Interviewer: A binder must cover greasy side chains without stranding the polar groups between them, and this site mixes aromatic and aliphatic surface with charges and exposed backbone. It belongs to a type II secretion system protein GspE N-terminal domain-containing protein from Phycisphaerae.

The target sequence: MATTLHLGDLLVRNGVITPRQRDDVLDAQRTRGGPFGALAEEMFGVSPQAIEKAWAEQYAALVPHIDPRAHSINPRALDTISRRQAWQFCILPLDFAGEDLLACTTHDNLIRALKFVGWRLGHACQFLIAEPGPMGEALARHYPLAGMTPGDLRTGVAV

The starting minibinder, 88 residues long: MSEFERAIEILESSNFNDALKAIYKYYFPGLSDEEALEKFREIRKDRRKVSFREYLFFQLVLVIIYEGAKKGLSPEEIVKAIKELDGR

This is the structural model for those sequences.
Amino acid sequence: MATTLHLGDLLVRNGVITPRQRDDVLDAQRTRGGPFGALAEEMFGVSPQAIEKAWAEQYAALVPHIDPRAHSINPRALDTISRRQAWQFCILPLDFAGEDLLACTTHDNLIRALKFVGWRLGHACQFLIAEPGPMGEALARHYPLAGMTPGDLRTGVAV
Amino acid sequence: MSEFERAIEILESSNFNDALKAIYKYYFPGLSDEEALEKFREIRKDRRKVSFREYLFFQLVLVIIYEGAKKGLSPEEIVKAIKELDGR
């Protein structure tokens, strides 16, 4: 089921602004113009990180959600990162489309994964979303690392 | 040809140039037309030259183009979807 996640509503849902503050930003947007996020930062001190989190939530809602245990994997994609990196950042590379990387992560690790791939690897990367359980099983299969099990995959926590 | 490669071809088409200019000038005020077009292509070429905020927005735009292409949306419908991220 597809739903439209608007930035102002996400900031309310995330406890960053109140509904009244959202309405004030919308009013300012109508009279002054400009992006909601920039106005929210100016008017109510919303952090850049809160805007980034909301954009990542929009991203995760738009991309396919998959079971990585059943997805085909190009072994050359697996070679782009180490076993420690895969577990640390919760990333399972799946394939290439030209120079672009297709990979899987979990909802709560998406920002961390995007930062790693974008800044370290220099590839354009499209992430798909997996549930933590299946993701942990796929990581254990493709990146076996002593002391790591599927249950070690935790939301937002480094190994 | 993968769906991802098809989305990239749409993105690089001349039909999207005016849309990309409008979107980037809106989200990043102060850019000229040339700077707005270059911003998107610069990020695609080397993500290390831009802030994470710019990179994340680029990724969000790319996702909408990719998913819109899969649904058979027109370029105009894709541009509308990108603009709706910001709206209510």
């Amino acid at each position: 089921m597809a739903t439209t996640l608007h930035l102002g509503d996400l900031l309310v849902r995330n406890g960053v602004i109140t509904p009244r503050q959202r309405d004030d930003v919308l009013d300012a947007q109508r009279t002054r113009g400009g992006p909601f996020g920039a106005l929210a930062e100016e008017m109510f001190g919303v952090s850049p990180q809160a805007i980034e989190k909301a954009w990542a939530e929009q991203y995760a809602a738009l991309v396919p959600h998959i079971d990585p245990r059943a997805h085909s994997i190009n072994p050359r994609a697996l070679d782009t990162i180490s076993r420690r990196q895969a577990w640390q950042f919760c990333i399972l590379p799946l394939d290439f489309a030209g120079e672009d990387l297709l990979a899987c992560t979990t909802h709560d690790n998406l920002i961390r994964a995007l930062k790693f791939v974008g800044w370290r690897l220099g590839h354009a990367c499209q992430f798909l979303i997996a549930e933590p359980g299946p993701m942990g099983e796929a990581l254990a299969r493709h990146y076996p690392l002593a002391g790591m099990t599927p249950g070690d995959l935790r939301t937002g926590v480094a190994v | 040809m993968s769906e991802f490669e098809r989305a990239i071809e749409i993105l690089e088409s001349s039909n999207f140039n005016d849309a990309l200019k409008a979107i980037y000038k809106y989200y990043f005020p102060g850019l000229s037309d040339e700077e707005a077009l270059e911003k998107f292509r610069e990020i695609r070429k080397d993500r290390r030259k831009v802030s994470f905020r710019e990179y994340l927005f680029f990724q969000l735009v790319l996702v909408i183009i990719y998913e819109g292409a899969k649904k058979g949306l027109s370029p105009e419908e894709i541009v509308k979807a990108i603009k709706e991220l910001d709206g209510r």

What kind of evidence is there?

Designer: Every structure and outcome here is a prediction, with nothing measured. Each step mutates the parent sequence, the best design so far, and is compared with it.

Interviewer: The first step is R44→F + R47→K + V63→H. R44 has no steady contact, R47 hydrogen-bonds to the backbone of target G122 and H123, and binder V63 sits against target Y59, L62 and V63. What happens?

Designer: The modelled interface deteriorates. F44 reaches target A124, and K47 keeps only the H123 hydrogen bond. H63 bonds to the target's L62 backbone but leaves Y59. A polar ring may suit that hydrophobic patch poorly, though the mutations aren't separated.

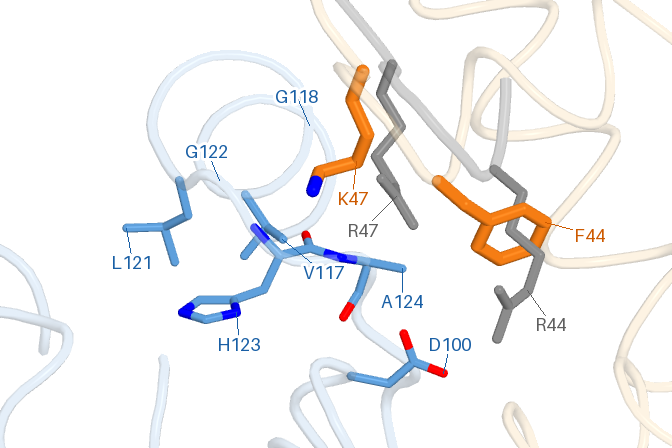
R47→K and R44→F near target D100, G118, G122, H123 and A124, with old side chains gray, new ones orange and target residues blue. Only one of the repeated predictions is pictured each time, with dashes for its possible hydrogen bonds; the description keeps to bonds found in a majority of the models.

Interviewer: And L56→I + F57→Q, in the binder's fourth helix? Both old residues touch target W55, and L56 also meets target E52.

Designer: The modelled interface improves, and this becomes the parent sequence. I56 adds target A56 and L114, while Q57 still lies against W55. Binder F4 also gains target F96, L101 and L102. Isoleucine's branching may fit the site better, but either mutation could be responsible.

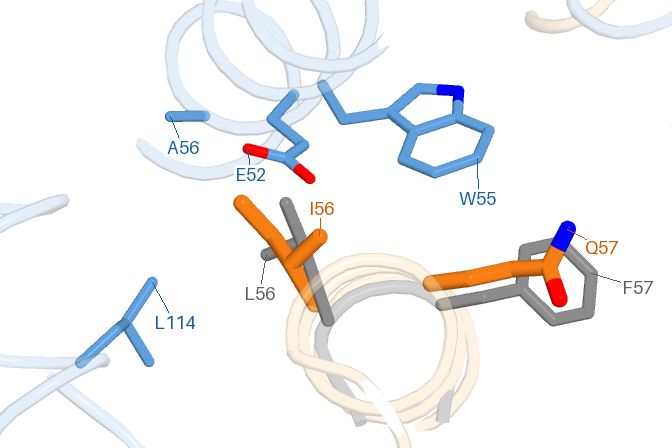
L56→I and F57→Q with target E52, W55, A56 and L114.

Interviewer: Next is Y26→R + F58→Y. Binder Y26 hydrogen-bonds to target Q29 and rests on G34 and P35; F58 has no lasting partner.

Designer: That design is less likely to bind, by the model. R26 only grazes those residues, and Y58 finds no partner either. A flat ring probably covers a glycine-proline loop better than a flexible, charged chain does.

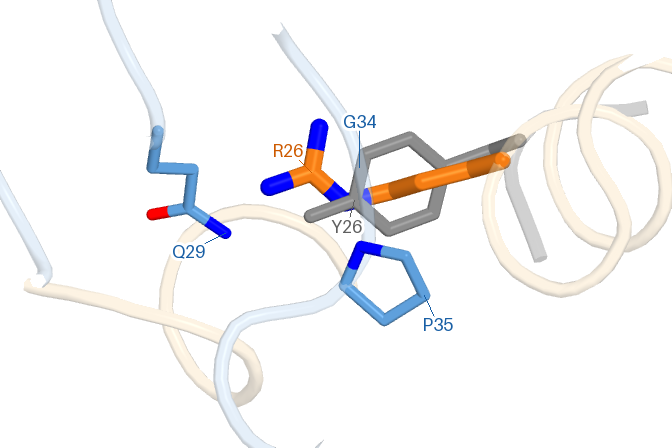
Y26→R with target Q29, G34 and P35.

Interviewer: What about Y26→A + E67→D + E84→H? Besides that tyrosine, it changes E67, which touches target P64, and E84, which brushes target T4 and H6.

Designer: The modelled interface deteriorates sharply. A26 loses the Q29 hydrogen bond and most loop contact, the shorter D67 leaves P64, and H84 merely skims the target's N-terminus. Losing the tyrosine again looks costly, though the others may contribute.

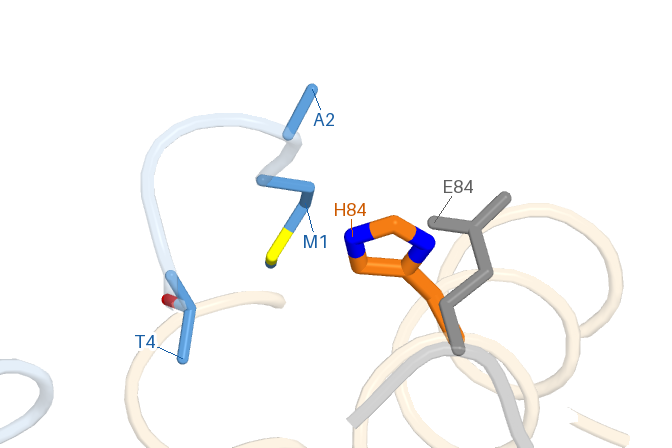
E84→H with target M1, A2 and T4.

Interviewer: Now Q59→S + L60→A + L85→H. Binder Q59 contacts target Y59 and L114 and bonds to the C125 backbone. L60 covers target W55, Q58 and Y59, while L85's backbone bonds to target L7 and Q58.

Designer: By the model, binding is less likely. S59 retains only target Y59, and A60 scarcely reaches the aromatic rings. H85 keeps the backbone bonds and touches target T4 and L62. Shrinking two central side chains probably leaves the interface underfilled.

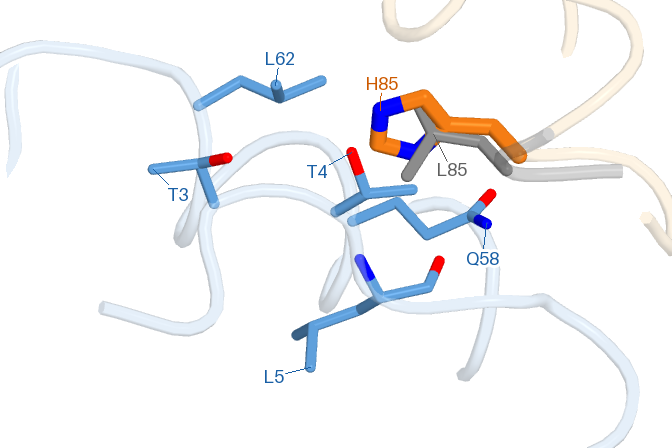
L85→H with target T4, L5, Q58 and L62.

Interviewer: How does R44→I + R47→K + F52→S fare? In this parent, R44 forms a salt bridge with target D100, and R47 holds the G122 and H123 backbone. F52 lies against target E52, I111, L114 and K115.

Designer: The modelled interface deteriorates. I44 loses the bridge, and K47 touches only target G118. S52 hydrogen-bonds to target E52 and K115 but abandons I111 and L114, plausibly a poor exchange for a buried ring.

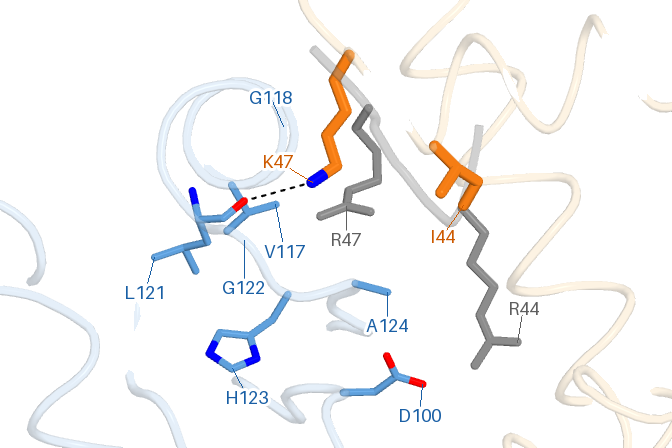
R47→K and R44→I with target D100, G118, G122, H123 and A124.

Interviewer: Then F16→P + Y66→R. F16 makes no regular target contact, and Y66 leans on target Q126.

Designer: This one is less likely to bind, by the model. R66 gains a hydrogen bond to Q126, but binder F4 loses target F96, A97 and D100. P16 still contacts nothing on the target; proline lacks a backbone NH and might disturb the binder's second helix.

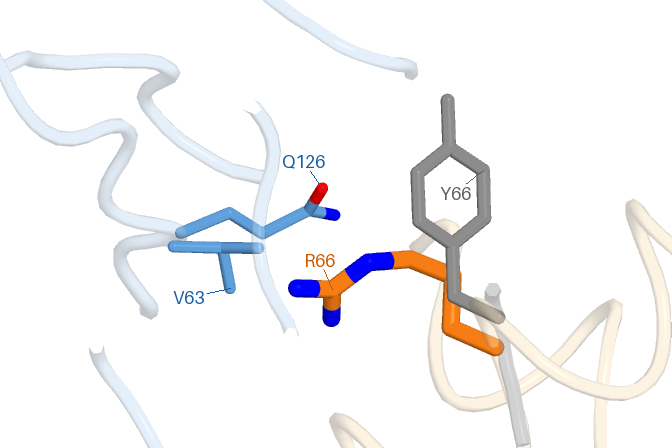
Y66→R with target V63 and Q126.

Interviewer: Consider R44→N + D86→F + R88→T. R44 pairs with target D100. D86 hydrogen-bonds to target Q29 and the F36 backbone, and touches P35. R88 pairs with target D9 and touches L26, though near the like-charged R22.

Designer: The modelled interface deteriorates greatly. Both salt bridges go, and F86 hardly reaches Q29. T88 makes new hydrogen bonds to target H6, L7 and G8, yet binder F4 loses contacts too. I suspect the aspartate matters, since phenylalanine's side chain cannot accept its hydrogen bonds.

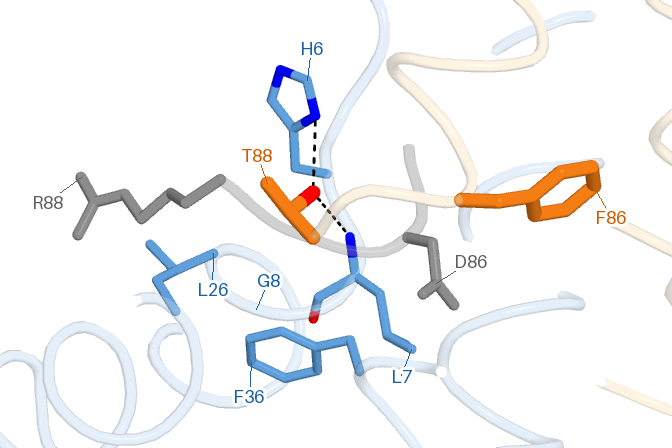
R88→T and D86→F, with the old binder laid onto the new pose, beside target H6, L7, G8, L26 and F36.

Interviewer: What of R44→N + E84→Q, changing the partner of target D100 and the glutamate that brushes target T4 and H6?

Designer: The modelled interface holds about level, so the parent sequence stays. N44 gives up the bridge, and Q84's backbone bonds to target H6. The bridge seems dispensable, which points toward positions 86 or 88 for the previous loss.

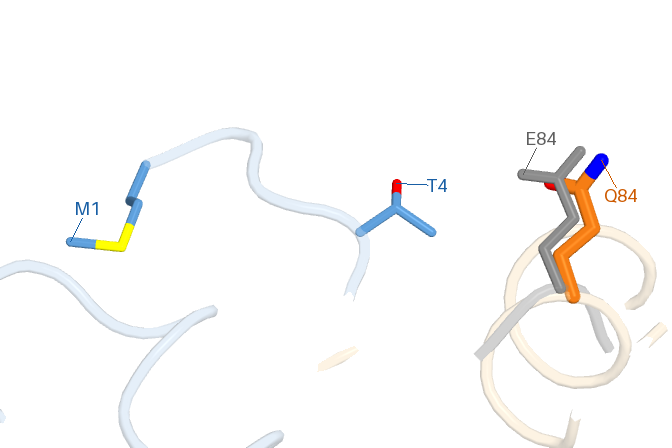
E84→Q with target M1 and T4.

Interviewer: Next, R47→Q + R53→I + L85→M. R47 bonds to the target's G122 and H123 backbone, R53 pairs with target E41 and touches W55, and L85 sits against target Q58.

Designer: The design is more likely to bind, by the model, and all three mutations enter the parent sequence. Q47 simply touches target H123, so the arginine's hydrogen bonds appear unnecessary. I53 trades the salt bridge for packing against target P48, I51 and E52, keeping W55. M85 preserves its backbone bonds and adds target L62. Broader nonpolar contact may explain the gain.

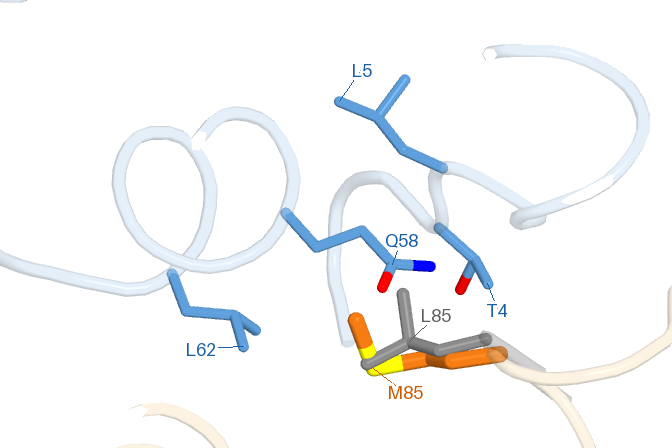
L85→M with target T4, L5, Q58 and L62.

Interviewer: And K71→E + A81→I? Both old residues are barely within reach of target M1.

Designer: The modelled interface is essentially unchanged, and neither is kept. E71 bonds to M1's backbone and I81 packs against that residue. A chain terminus is often mobile, so holding it may be worth little.

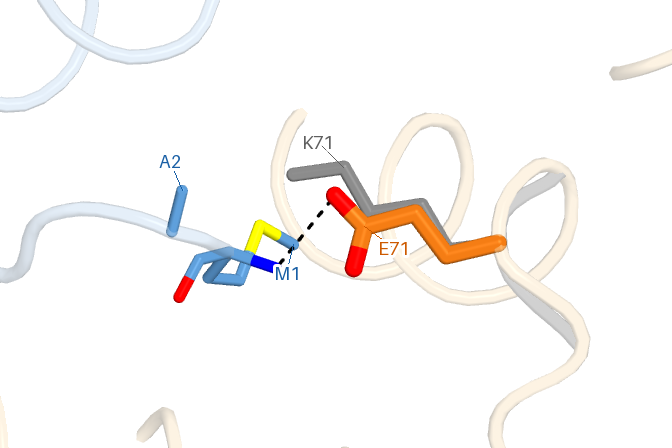
K71→E with target M1 and A2.

Interviewer: Now I64→Y + G87→L + R88→H. I64 touches target L62, G87 skims target L26, Q29 and F36, and R88's backbone now bonds to target H6.

Designer: Here the modelled interface deteriorates. Y64 adds target M1, L87 meets Q29, and H88 touches H6 without the bond. Hydrogen bonds from binder Y26 to target Q29 and from M85 to target Q58 also disappear. The extra bulk may displace these polar anchors.

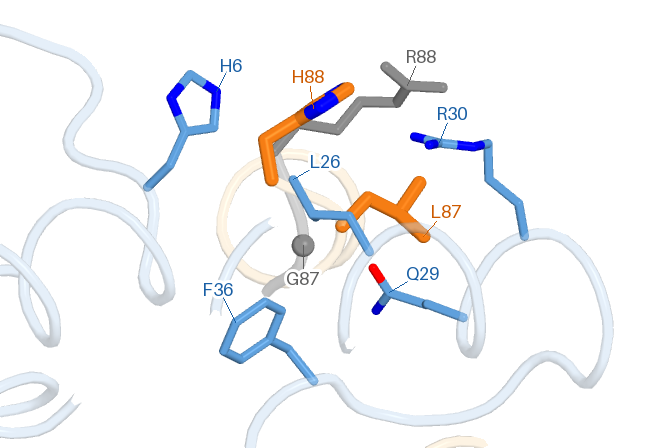
R88→H and G87→L with target H6, L26, Q29, R30 and F36.

Interviewer: What about I53→R + K71→E? I53 covers target P48, I51, E52 and W55, while K71 grazes target M1.

Designer: It is about as likely to bind, by the model, so the parent sequence stands. R53 recovers the salt bridge to target E41, and E71 again bonds to M1. Position 53 apparently accepts either chemistry, so isoleucine cannot simply be credited with the earlier gain.

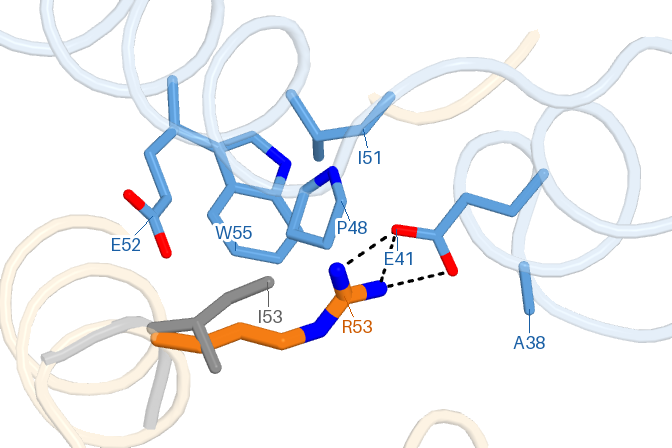
I53→R with target E41, P48, I51, E52 and W55.

Interviewer: Then I8→A + L60→I + E67→F. I8 rests on target A97 and D100, L60 on target W55, Q58 and Y59, and E67 now hydrogen-bonds to target Q126.

Designer: By the model, this is far less likely to bind. A8 loses its contacts, and F67 swaps the hydrogen bond for packing against target V63 and P64. I60 keeps the same partners. The losses beside the target's strands may matter, though contacts alone don't explain so large a drop.

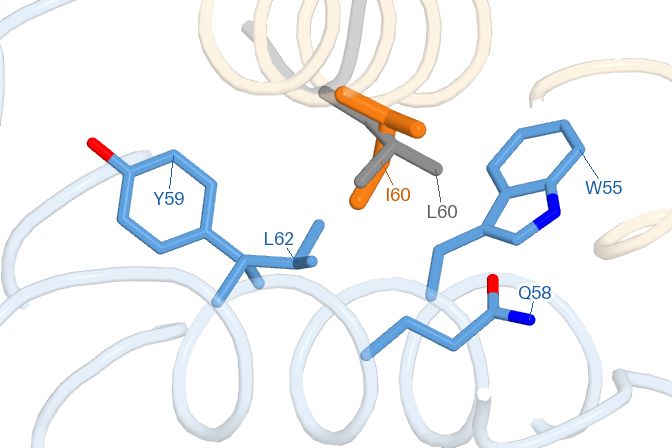
L60→I with target W55, Q58, Y59 and L62.

Interviewer: And Q59→M + K70→V? Binder Q59 touches target Y59 and L114 and bonds to the C125 backbone; K70 just reaches target P64.

Designer: The modelled interface deteriorates. M59 keeps those neighbours and adds target Q126, but loses the hydrogen bond, while V70 has no steady contact. Serine lost that bond too, suggesting this position needs both reach and a polar tip.

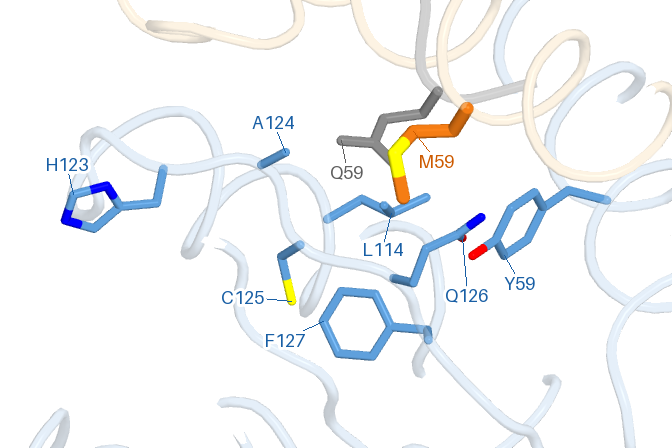
Q59→M with target Y59, L114, C125 and Q126.

Interviewer: Which design comes out best overall?

Designer: The one carrying R47→Q + R53→I + L56→I + F57→Q + L85→M. Its interface is confidently predicted, and it is more likely to bind than the start, by the model.

Its sequence: MSEFERAIEILESSNFNDALKAIYKYYFPGLSDEEALEKFREIRKDQRKVSFIEYIQFQLVLVIIYEGAKKGLSPEEIVKAIKEMDGR

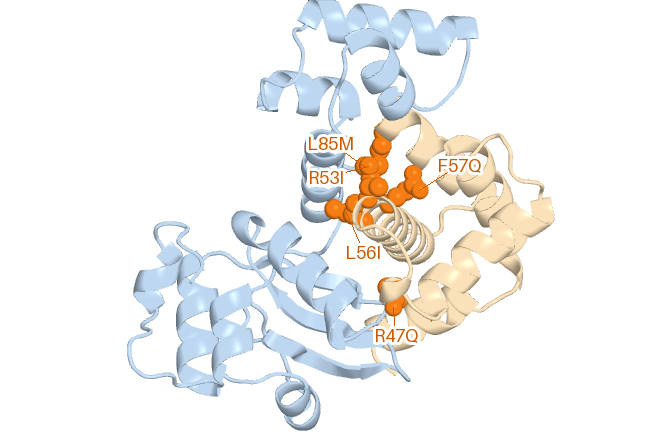
The whole final complex, with the target pale blue, the binder pale orange and side chains that differ from the start as orange spheres.

Interviewer: So what does this target want from a binder?

Designer: The predictions favor a largely hydrophobic helix face, with binder F52, I56, L60 and V63 covering target W55, Y59, L62, I111 and L114. Within it, binder Q59 offers an amide to the target's C125 backbone. On one flank, binder F4 and I8 cover the target strand around A97. On the other, aromatic Y26 and acidic D86 engage target Q29 and the loop around P35, while M85 makes backbone bonds to target L7 and Q58.

The salt bridges from binder positions 44 and 53 look optional, and extra contact with target M1 brings no evident gain. Since mutations came in groups, individual roles remain inferences. Still, the predictions argue against shrinking the central side chains, putting proline in a helix, crowding the binder's C-terminus, or replacing its hydrogen-bonding anchors with nonpolar bulk.